Scientist: An aspartate on a strand, amid other acidic residues, marks our site on a gammaproteobacterial protein containing a regulator of ribonuclease activity B domain. The binder is an antibody Fv, numbered sequentially along each chain.

The target sequence is: MTFPNDETGQILAEMQDAGIDLSIIHPVVFFQLFEKKEQAQAMADYLAEHAPEMELVIHPDETPNVWDLDCTVKMLPCYDAIVAQEAQLEQLAAKYNGYNDGWGMEA

The starting design is: VH: QVQLVQSGAEVKKPGASVKVSCKGSGYTFTDYYIHWVRQAPGQRLEWIGEIFPGDGDTKYNQKFKGRVTLTVDISASTAYMELSSLRSEDTAVYYCARLTAPYGLDIWGQGTLVTVSS VL: DVVMTQSPLSLPVTPGEPASISCRSSQSHGFIQRKRLFNWYLQKPGQSPQLLIYGISKRFSGVPDRFSGSGSGTDFTLKISRVEAEDVGVYYCMQILKGIVTFGQGTKVEIK

Predicted complex (target, then binder):
């Protein structure tokens, strides 16, 4: 399978080359950062109401005074789905003064 | 305006110690790590360590452990790097820099030249 | 220990020509890519380093759009679409991995 030559496409190509089966559902995690816990909680509260299928975890980051919101979605990890999900979460995080910090899958 | 302003150049003899200051302004000093990085003439940037002013927690590059001490004075919004047992190869420009969550090392001090010569 | 290897170490360019600098890390974050962990810096002659690209591909405030970053895993690239005289200096990649900050050797960009 050929992927676009961007950050998301390169990661997917690396997963495929490592033998990860991209044709099945995986837990895919999307990362957001906040400088205040209440900002992370506000986004999590919105997602809990409007996207109850997401697994949401708020935890302190290794960097002090930074809070992570990890959003895990069980999904088919295709390029278009990942790009769309990351973009939606980035736009929402910006409303709560948060930042997109990427995505990943554990092998 | 966010700034880090460092103390002036130092000339030291081998075996001495040097203490470089880094004063932060325009932001809440206790909320962000201060990192220290040096650059010997014609050489790469070399990480020395970090300190969190909020609690004084530190981490050091093992190359410098035992010779470097990072401290803060919260009331003066100032971080300090002390390097002991100076050698000629410690001649370098020493920088402080602030770490922020979205940007990493985003604001750097102007640098402090430390010259170690007999 | 993480080693960051830049290529080339010296890059003479003609103004108006493109430039490309690669950086390879000896270790990666696996299939979890946290964007804030990889940056590019420019150190102009006589100045302190300044943040150019953060989060692999994001331009810092005031950085012209002729600068772009890309990469993933262990391989990262900085591109300048058209080098200008003010772009001379030493370019460094930086990675934070397990709390350790590591810089590349630097790439000296100069006008030939």

How do they meet?

Colleague: All structures and binding outcomes here are computed, not measured. That aspartate is target Asp101. Light CDR1 runs along its strand, making backbone hydrogen bonds and offering Arg34, Lys35 and Arg36 to nearby carboxylates. The heavy chain touches the target's Pro64 loop and Tyr99. The starting design is our first reference, and each variant is built on the reference of the moment.

Scientist: I need a binder at least as good as the reference. Does light Arg36Tyr clear that bar?

Colleague: Yes, it roughly matches it in the predictions, so the reference stays. Arginine packs against target Leu33 and forms salt bridges with Asp61 and Asp101. Tyrosine keeps the Leu33 contact, rests against Asp101 and hydrogen-bonds to Asp61 and Thr63. Neutral polar contacts can apparently stand in for the charge.

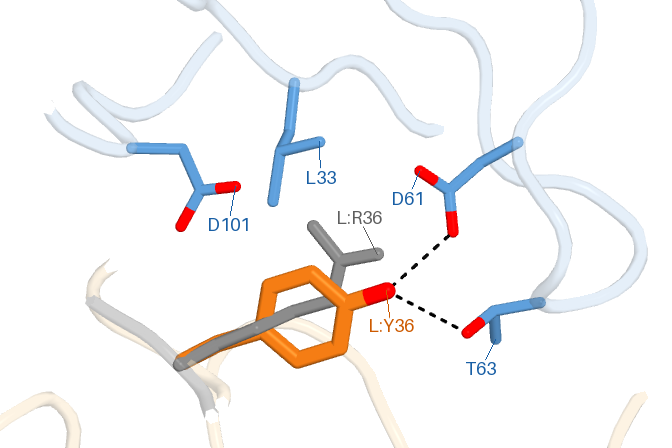
Light Arg36Tyr, with the old side chain gray, the new one orange, and target Leu33, Asp61, Thr63 and Asp101 blue. These views use one predicted model apiece and draw its polar contacts as dashes; only those that persist from model to model count as bonds in the text.

Scientist: Describe how light Arg36His binds compared with the reference.

Colleague: It is predicted to bind far more tightly and becomes the reference. Histidine gives up the salt bridges but lies against target Leu33 and Asp101, adding a side-chain hydrogen bond to Asp101 alongside the backbone one. A compact polar ring may fit here better than the longer arginine or tyrosine.

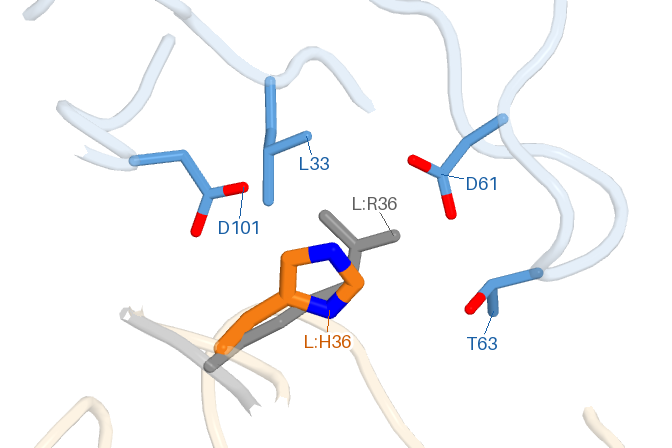
Light Arg36His beside target Leu33, Asp61, Thr63 and Asp101.

Scientist: Would you expect light Ile32His/Lys35Leu to bind less well?

Colleague: Yes, much weaker binding is expected. Light His32 keeps isoleucine's packing and adds a hydrogen bond to target Glu106. Light Leu35 retains the backbone bonds to target Asp101 but cannot replace lysine's salt bridges with Glu7 and Glu86. I suspect the lost charge, though the edits come together.

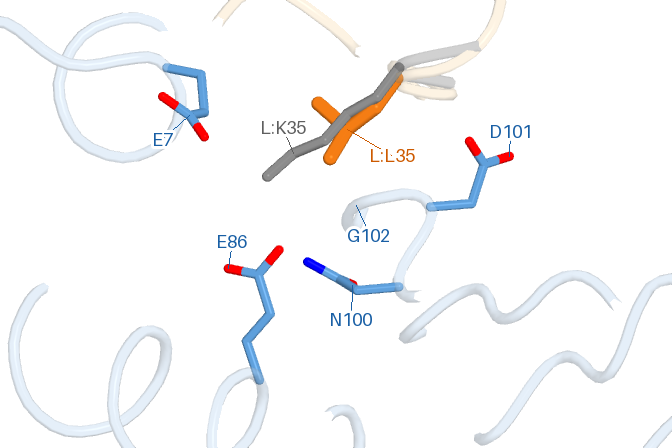
Light Lys35Leu with target Glu7, Glu86, Asn100, Asp101 and Gly102.

Scientist: Does light Lys35Ile alone compromise binding?

Colleague: Yes, severely, according to the prediction. No reliable pose emerges, so the new contacts are unknown. Like leucine, isoleucine offers no charge to target Glu7 and Glu86, which supports the idea that lysine's pairing with them matters.

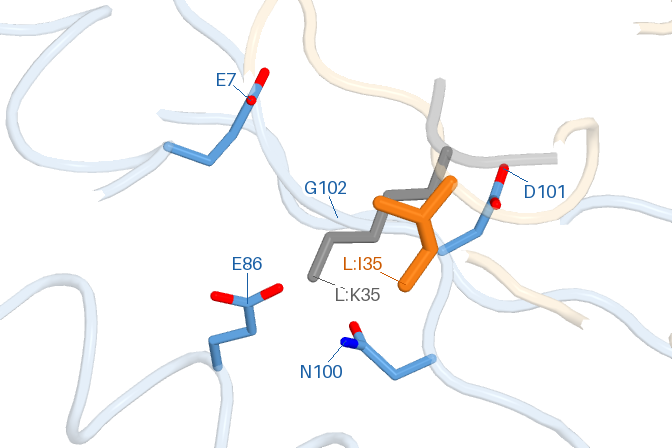
Light Lys35Ile with target Glu7, Glu86 and Asp101.

Scientist: Is heavy Ala101Lys/light Phe31Met at least as good as the reference?

Colleague: No, it is predicted to fall short. In heavy CDR3, lysine keeps alanine's contact with target Val66, hydrogen-bonds to Thr63 and pairs with Asp61, while light Arg34 loses its own bridge to Asp61. Light Phe31 sits among target Glu14, Met15, Ala18, Ile20 and Ala107, with a backbone bond to Met105; methionine keeps only Met15 and Ile20. Either edit could be responsible.

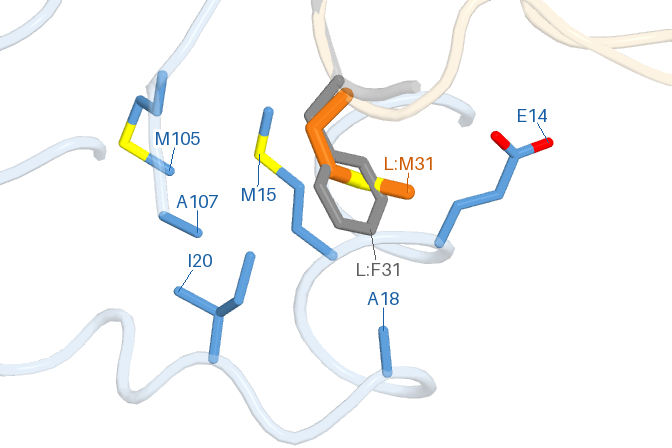
Light Phe31Met among target Glu14, Met15, Ala18, Ile20, Met105 and Ala107.

Scientist: How does heavy Pro102Val compare with the reference?

Colleague: Its modelled binding is weaker. Both side chains rest on target Tyr99, while heavy Phe52 shifts from target Pro64 to Asn65 and the light chain gains hydrogen bonds. Those contacts don't explain the decline. Perhaps proline's constrained backbone helps shape heavy CDR3.

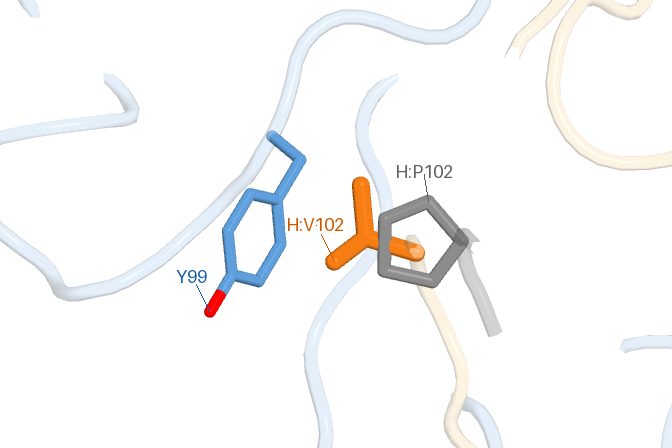
Heavy Pro102Val beside target Tyr99.

Scientist: Would you anticipate weaker binding from heavy Pro102Arg/light Ile56Val?

Colleague: Yes, that is the prediction. Arginine still meets target Tyr99, and valine in light CDR2 settles against target Glu7, which isoleucine only grazes. Heavy Phe52 shifts as it does with Pro102Val. That fits a structural role for proline, although the light edit may contribute.

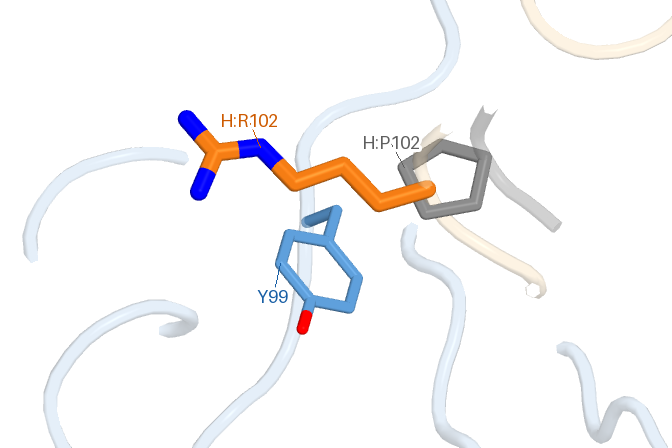
Heavy Pro102Arg beside target Tyr99.

Scientist: Does heavy Tyr33Gln/Phe52Val compromise binding?

Colleague: No, it is predicted to be about level, and the reference stays. These CDR1 and CDR2 rings both lean on target Pro64, as do their smaller replacements. Glutamine adds a hydrogen bond to that proline's backbone, and heavy Tyr32 picks up target Glu35. The rings seem replaceable, at least together.

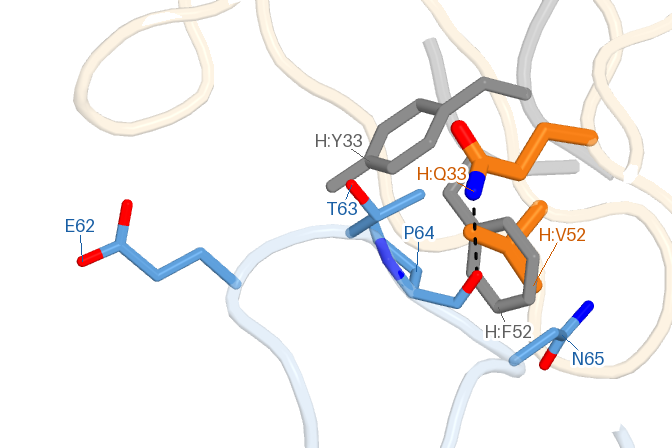
Heavy Tyr33Gln/Phe52Val by target Glu62, Thr63, Pro64 and Asn65.

Scientist: Does light Arg34Met/Lys98Asn meet the bar the reference sets?

Colleague: No, its predicted binding falls far short. In the reference, light Arg34 lies against target Phe31 and forms salt bridges with Asp61, Asp68 and Asp101, whereas Lys98 in light CDR3 hardly reaches target Glu62. The variant cannot be placed with confidence. Losing arginine is the likelier cause, but this pair doesn't isolate it.

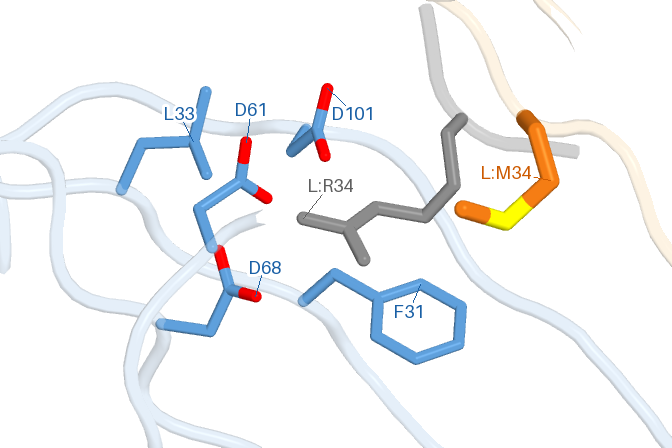
Light Arg34Met with target Phe31, Leu33, Asp61, Asp68 and Asp101.

Scientist: Describe how light His36Met binds relative to the reference.

Colleague: Far more weakly, as modelled, and without a trustworthy pose. Methionine could plausibly cover target Leu33, but it cannot donate histidine's side-chain hydrogen bond to Asp101. Arginine, tyrosine and histidine all have donors, so hydrophobic bulk alone seems insufficient here.

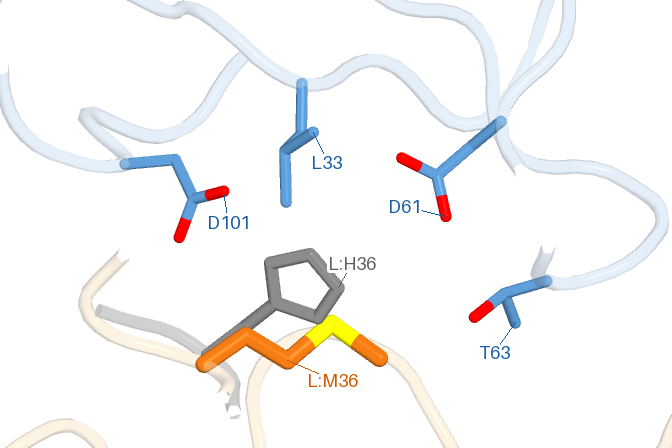
Light His36Met with target Leu33, Asp61, Thr63 and Asp101.

Scientist: Should I expect light Arg34Pro to bind less well?

Colleague: Yes, weaker binding is expected. Proline only brushes target Asp101, giving up arginine's salt bridges and its packing against target Phe31. This single edit suggests that a long, positive side chain suits the aspartate cluster, though proline may also alter the loop's shape.

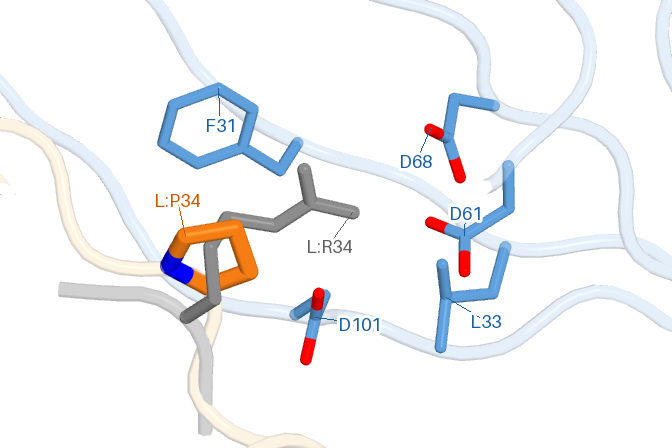
Light Arg34Pro with target Phe31, Asp61, Asp68 and Asp101.

Scientist: Does heavy Phe52Met/light Gln33Trp impair binding?

Colleague: Yes, the predicted loss is large. In the reference, heavy Phe52 touches target Pro64, and light Gln33 pairs backbone to backbone with target Trp103. The variant's arrangement is too uncertain to read. Since heavy position 52 accepts valine in an earlier pair, I suspect that the bulky tryptophan disturbs the backbone pairing, but neither edit appears alone.

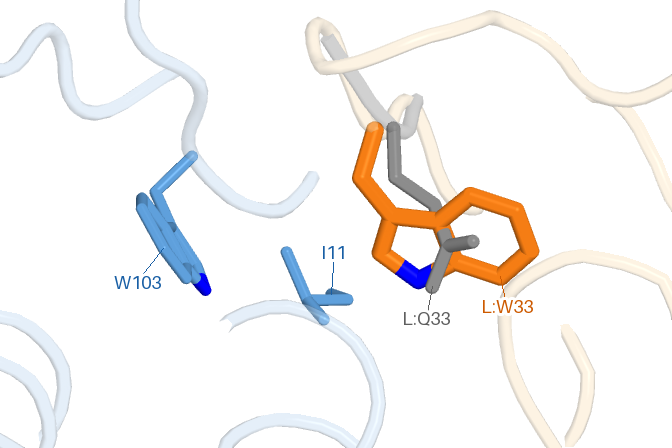
Light Gln33Trp with target Ile11 and Trp103.

Scientist: I need to at least match the reference. Does light Arg34Asn/Lys35Thr manage that?

Colleague: No, it is predicted to fall well below, with no dependable pose. Shorter, neutral side chains replace the charges that reach the target's aspartate cluster and its Glu7 and Glu86. Polarity alone seems a poor substitute, in line with the single edits at these positions.

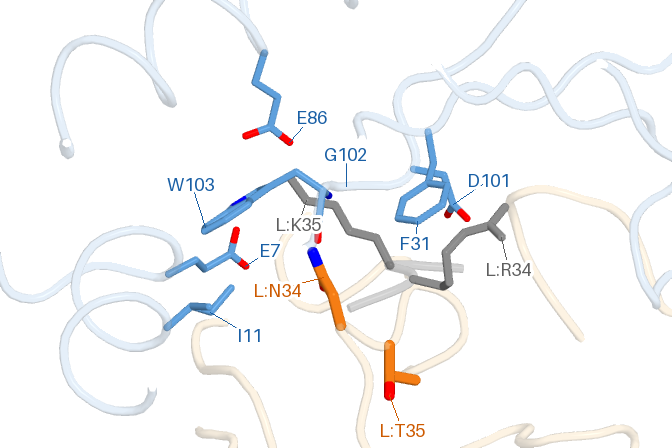
Light Arg34Asn/Lys35Thr laid onto the reference pose, with target Glu7, Phe31, Glu86 and Asp101.

Scientist: How does light Phe31Ser/Ile56Pro bind by comparison?

Colleague: Much more weakly in the prediction, which settles on no clear placement. Serine is probably too small and polar to replace phenylalanine against target Met15 and Ile20. Light Ile56 has little contact with target Glu7 to lose, but proline could distort its loop, so both edits may matter.

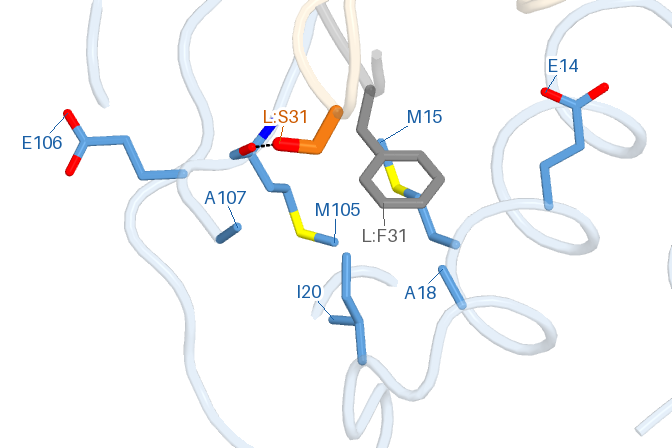
Light Phe31Ser with target Glu14, Met15, Ala18, Ile20 and Ala107.

Scientist: Would you anticipate weaker binding from heavy Phe52Tyr/light Ile32Lys?

Colleague: No, far better binding is predicted, and both edits enter the reference. Light Lys32 keeps isoleucine's contacts with target Phe31, Gly104 and Met105, reaches Val29, and forms a salt bridge with Glu106. Its hydrocarbon stem and charged tip seem to suit a hydrophobic patch with an acidic rim. Heavy Tyr52 rests on target Pro64 as phenylalanine does. The contacts point toward lysine, but the credit belongs to the pair.

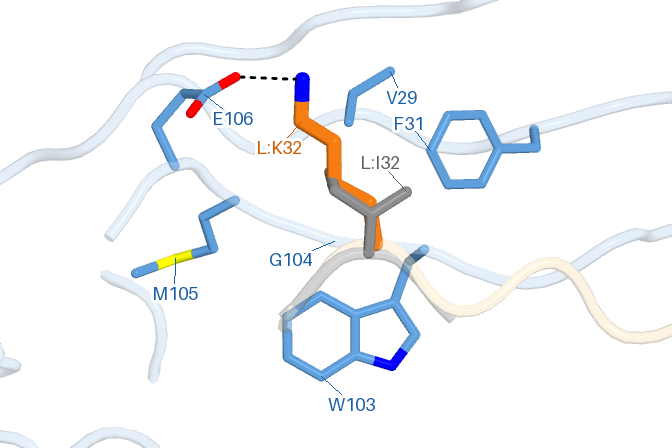
Light Ile32Lys with target Val29, Phe31, Gly104, Met105 and Glu106.

Scientist: Does light Phe31Tyr compromise binding relative to this reference?

Colleague: Yes, modelled binding weakens. Tyrosine keeps the backbone bond to target Met105 and most of the packing, but loses Ala18. Elsewhere, heavy Asp31 loses its backbone bond to target Asn65. The added hydroxyl may fit poorly in this largely hydrophobic pocket.

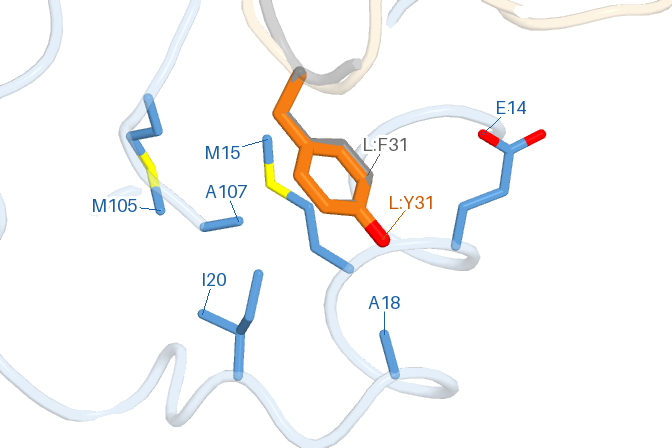
Light Phe31Tyr among target Glu14, Met15, Ala18, Ile20, Met105 and Ala107.

Scientist: Does heavy Asp31Tyr/light Phe31Leu clear the bar?

Colleague: No, its computed binding falls short. Heavy Tyr31 preserves the backbone bond to target Asn65. Light Leu31 holds target Met15, Ile20 and Ala107 but loses Glu14 and Ala18, and light His36 loses a hydrogen bond to target Asp61. Leucine may underfill the pocket, though the heavy edit could also count.

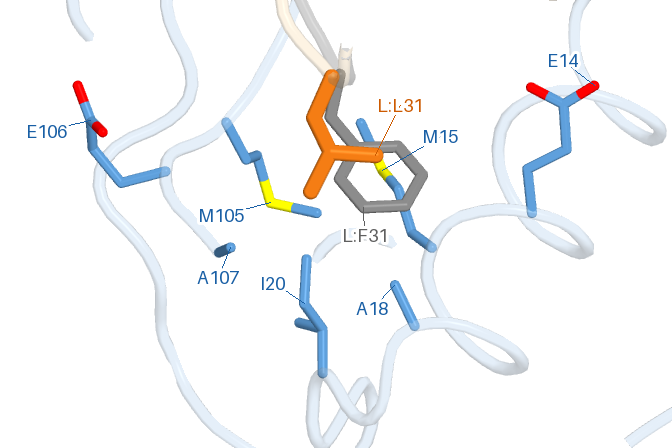
Light Phe31Leu among target Glu14, Met15, Ala18, Ile20 and Ala107.

Scientist: Describe how heavy Tyr33Ala/Leu99Phe binds compared with the reference.

Colleague: It is predicted to bind more tightly and becomes the reference. Alanine nearly gives up tyrosine's contact with target Pro64, while phenylalanine in CDR3 presses against target Thr63, which leucine scarcely reaches. Heavy Glu50 now meets target Pro64, and heavy Tyr32 hydrogen-bonds to target Glu35. Redistributing bulk may seat the heavy chain better, even though light Arg34 loses its bridges to target Asp61 and Asp101.

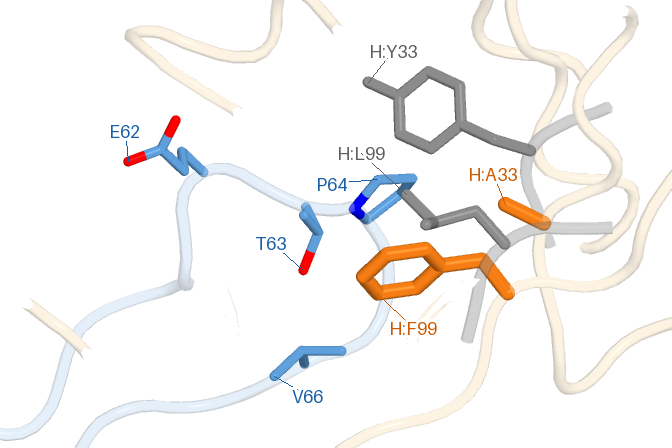
Heavy Tyr33Ala/Leu99Phe by target Glu62, Thr63, Pro64 and Val66.

Scientist: Which design comes out best overall?

Colleague: That one, carrying heavy Tyr33Ala/Phe52Tyr/Leu99Phe and light Ile32Lys/Arg36His. Its predicted binding is far better than the start's, and its interface is modelled with confidence.

Its sequence is: VH: QVQLVQSGAEVKKPGASVKVSCKGSGYTFTDYAIHWVRQAPGQRLEWIGEIYPGDGDTKYNQKFKGRVTLTVDISASTAYMELSSLRSEDTAVYYCARFTAPYGLDIWGQGTLVTVSS VL: DVVMTQSPLSLPVTPGEPASISCRSSQSHGFKQRKHLFNWYLQKPGQSPQLLIYGISKRFSGVPDRFSGSGSGTDFTLKISRVEAEDVGVYYCMQILKGIVTFGQGTKVEIK

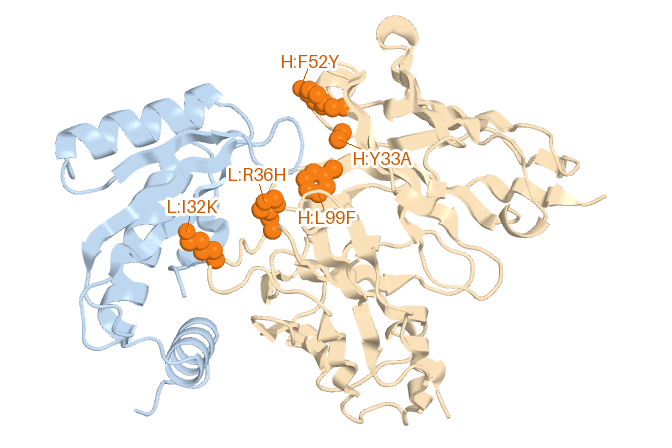
The whole final complex, with the target pale blue, the binder pale orange and side chains that differ from the start as orange spheres.

Scientist: So what does this target want from a binder?

Colleague: The predictions favor a light CDR1 that bonds along the target's backbone and matches each side chain to its surroundings. At light 31 they favor phenylalanine, in the pocket by target Met15 and Ile20. They favor long, positive side chains at light 34, which ends up paired with target Asp68 and Asp70, and at light 35, facing target Glu7 and Glu86. Light Lys32, reaching target Glu106, is favored together with heavy Tyr52. Yet an acidic site doesn't call for arginine or lysine everywhere: at light 36, a compact histidine bonded to target Asp101 does best.

The heavy chain appears more adaptable around target Thr63 and Pro64, where the predictions favor heavy Ala33 and Phe99 as a pair, with heavy Pro102 kept against target Tyr99. They argue against neutralizing light 34 or 35, putting methionine at light 36, and shrinking or hydroxylating light Phe31. Less certainly, they also discourage a bulky ring at light 33.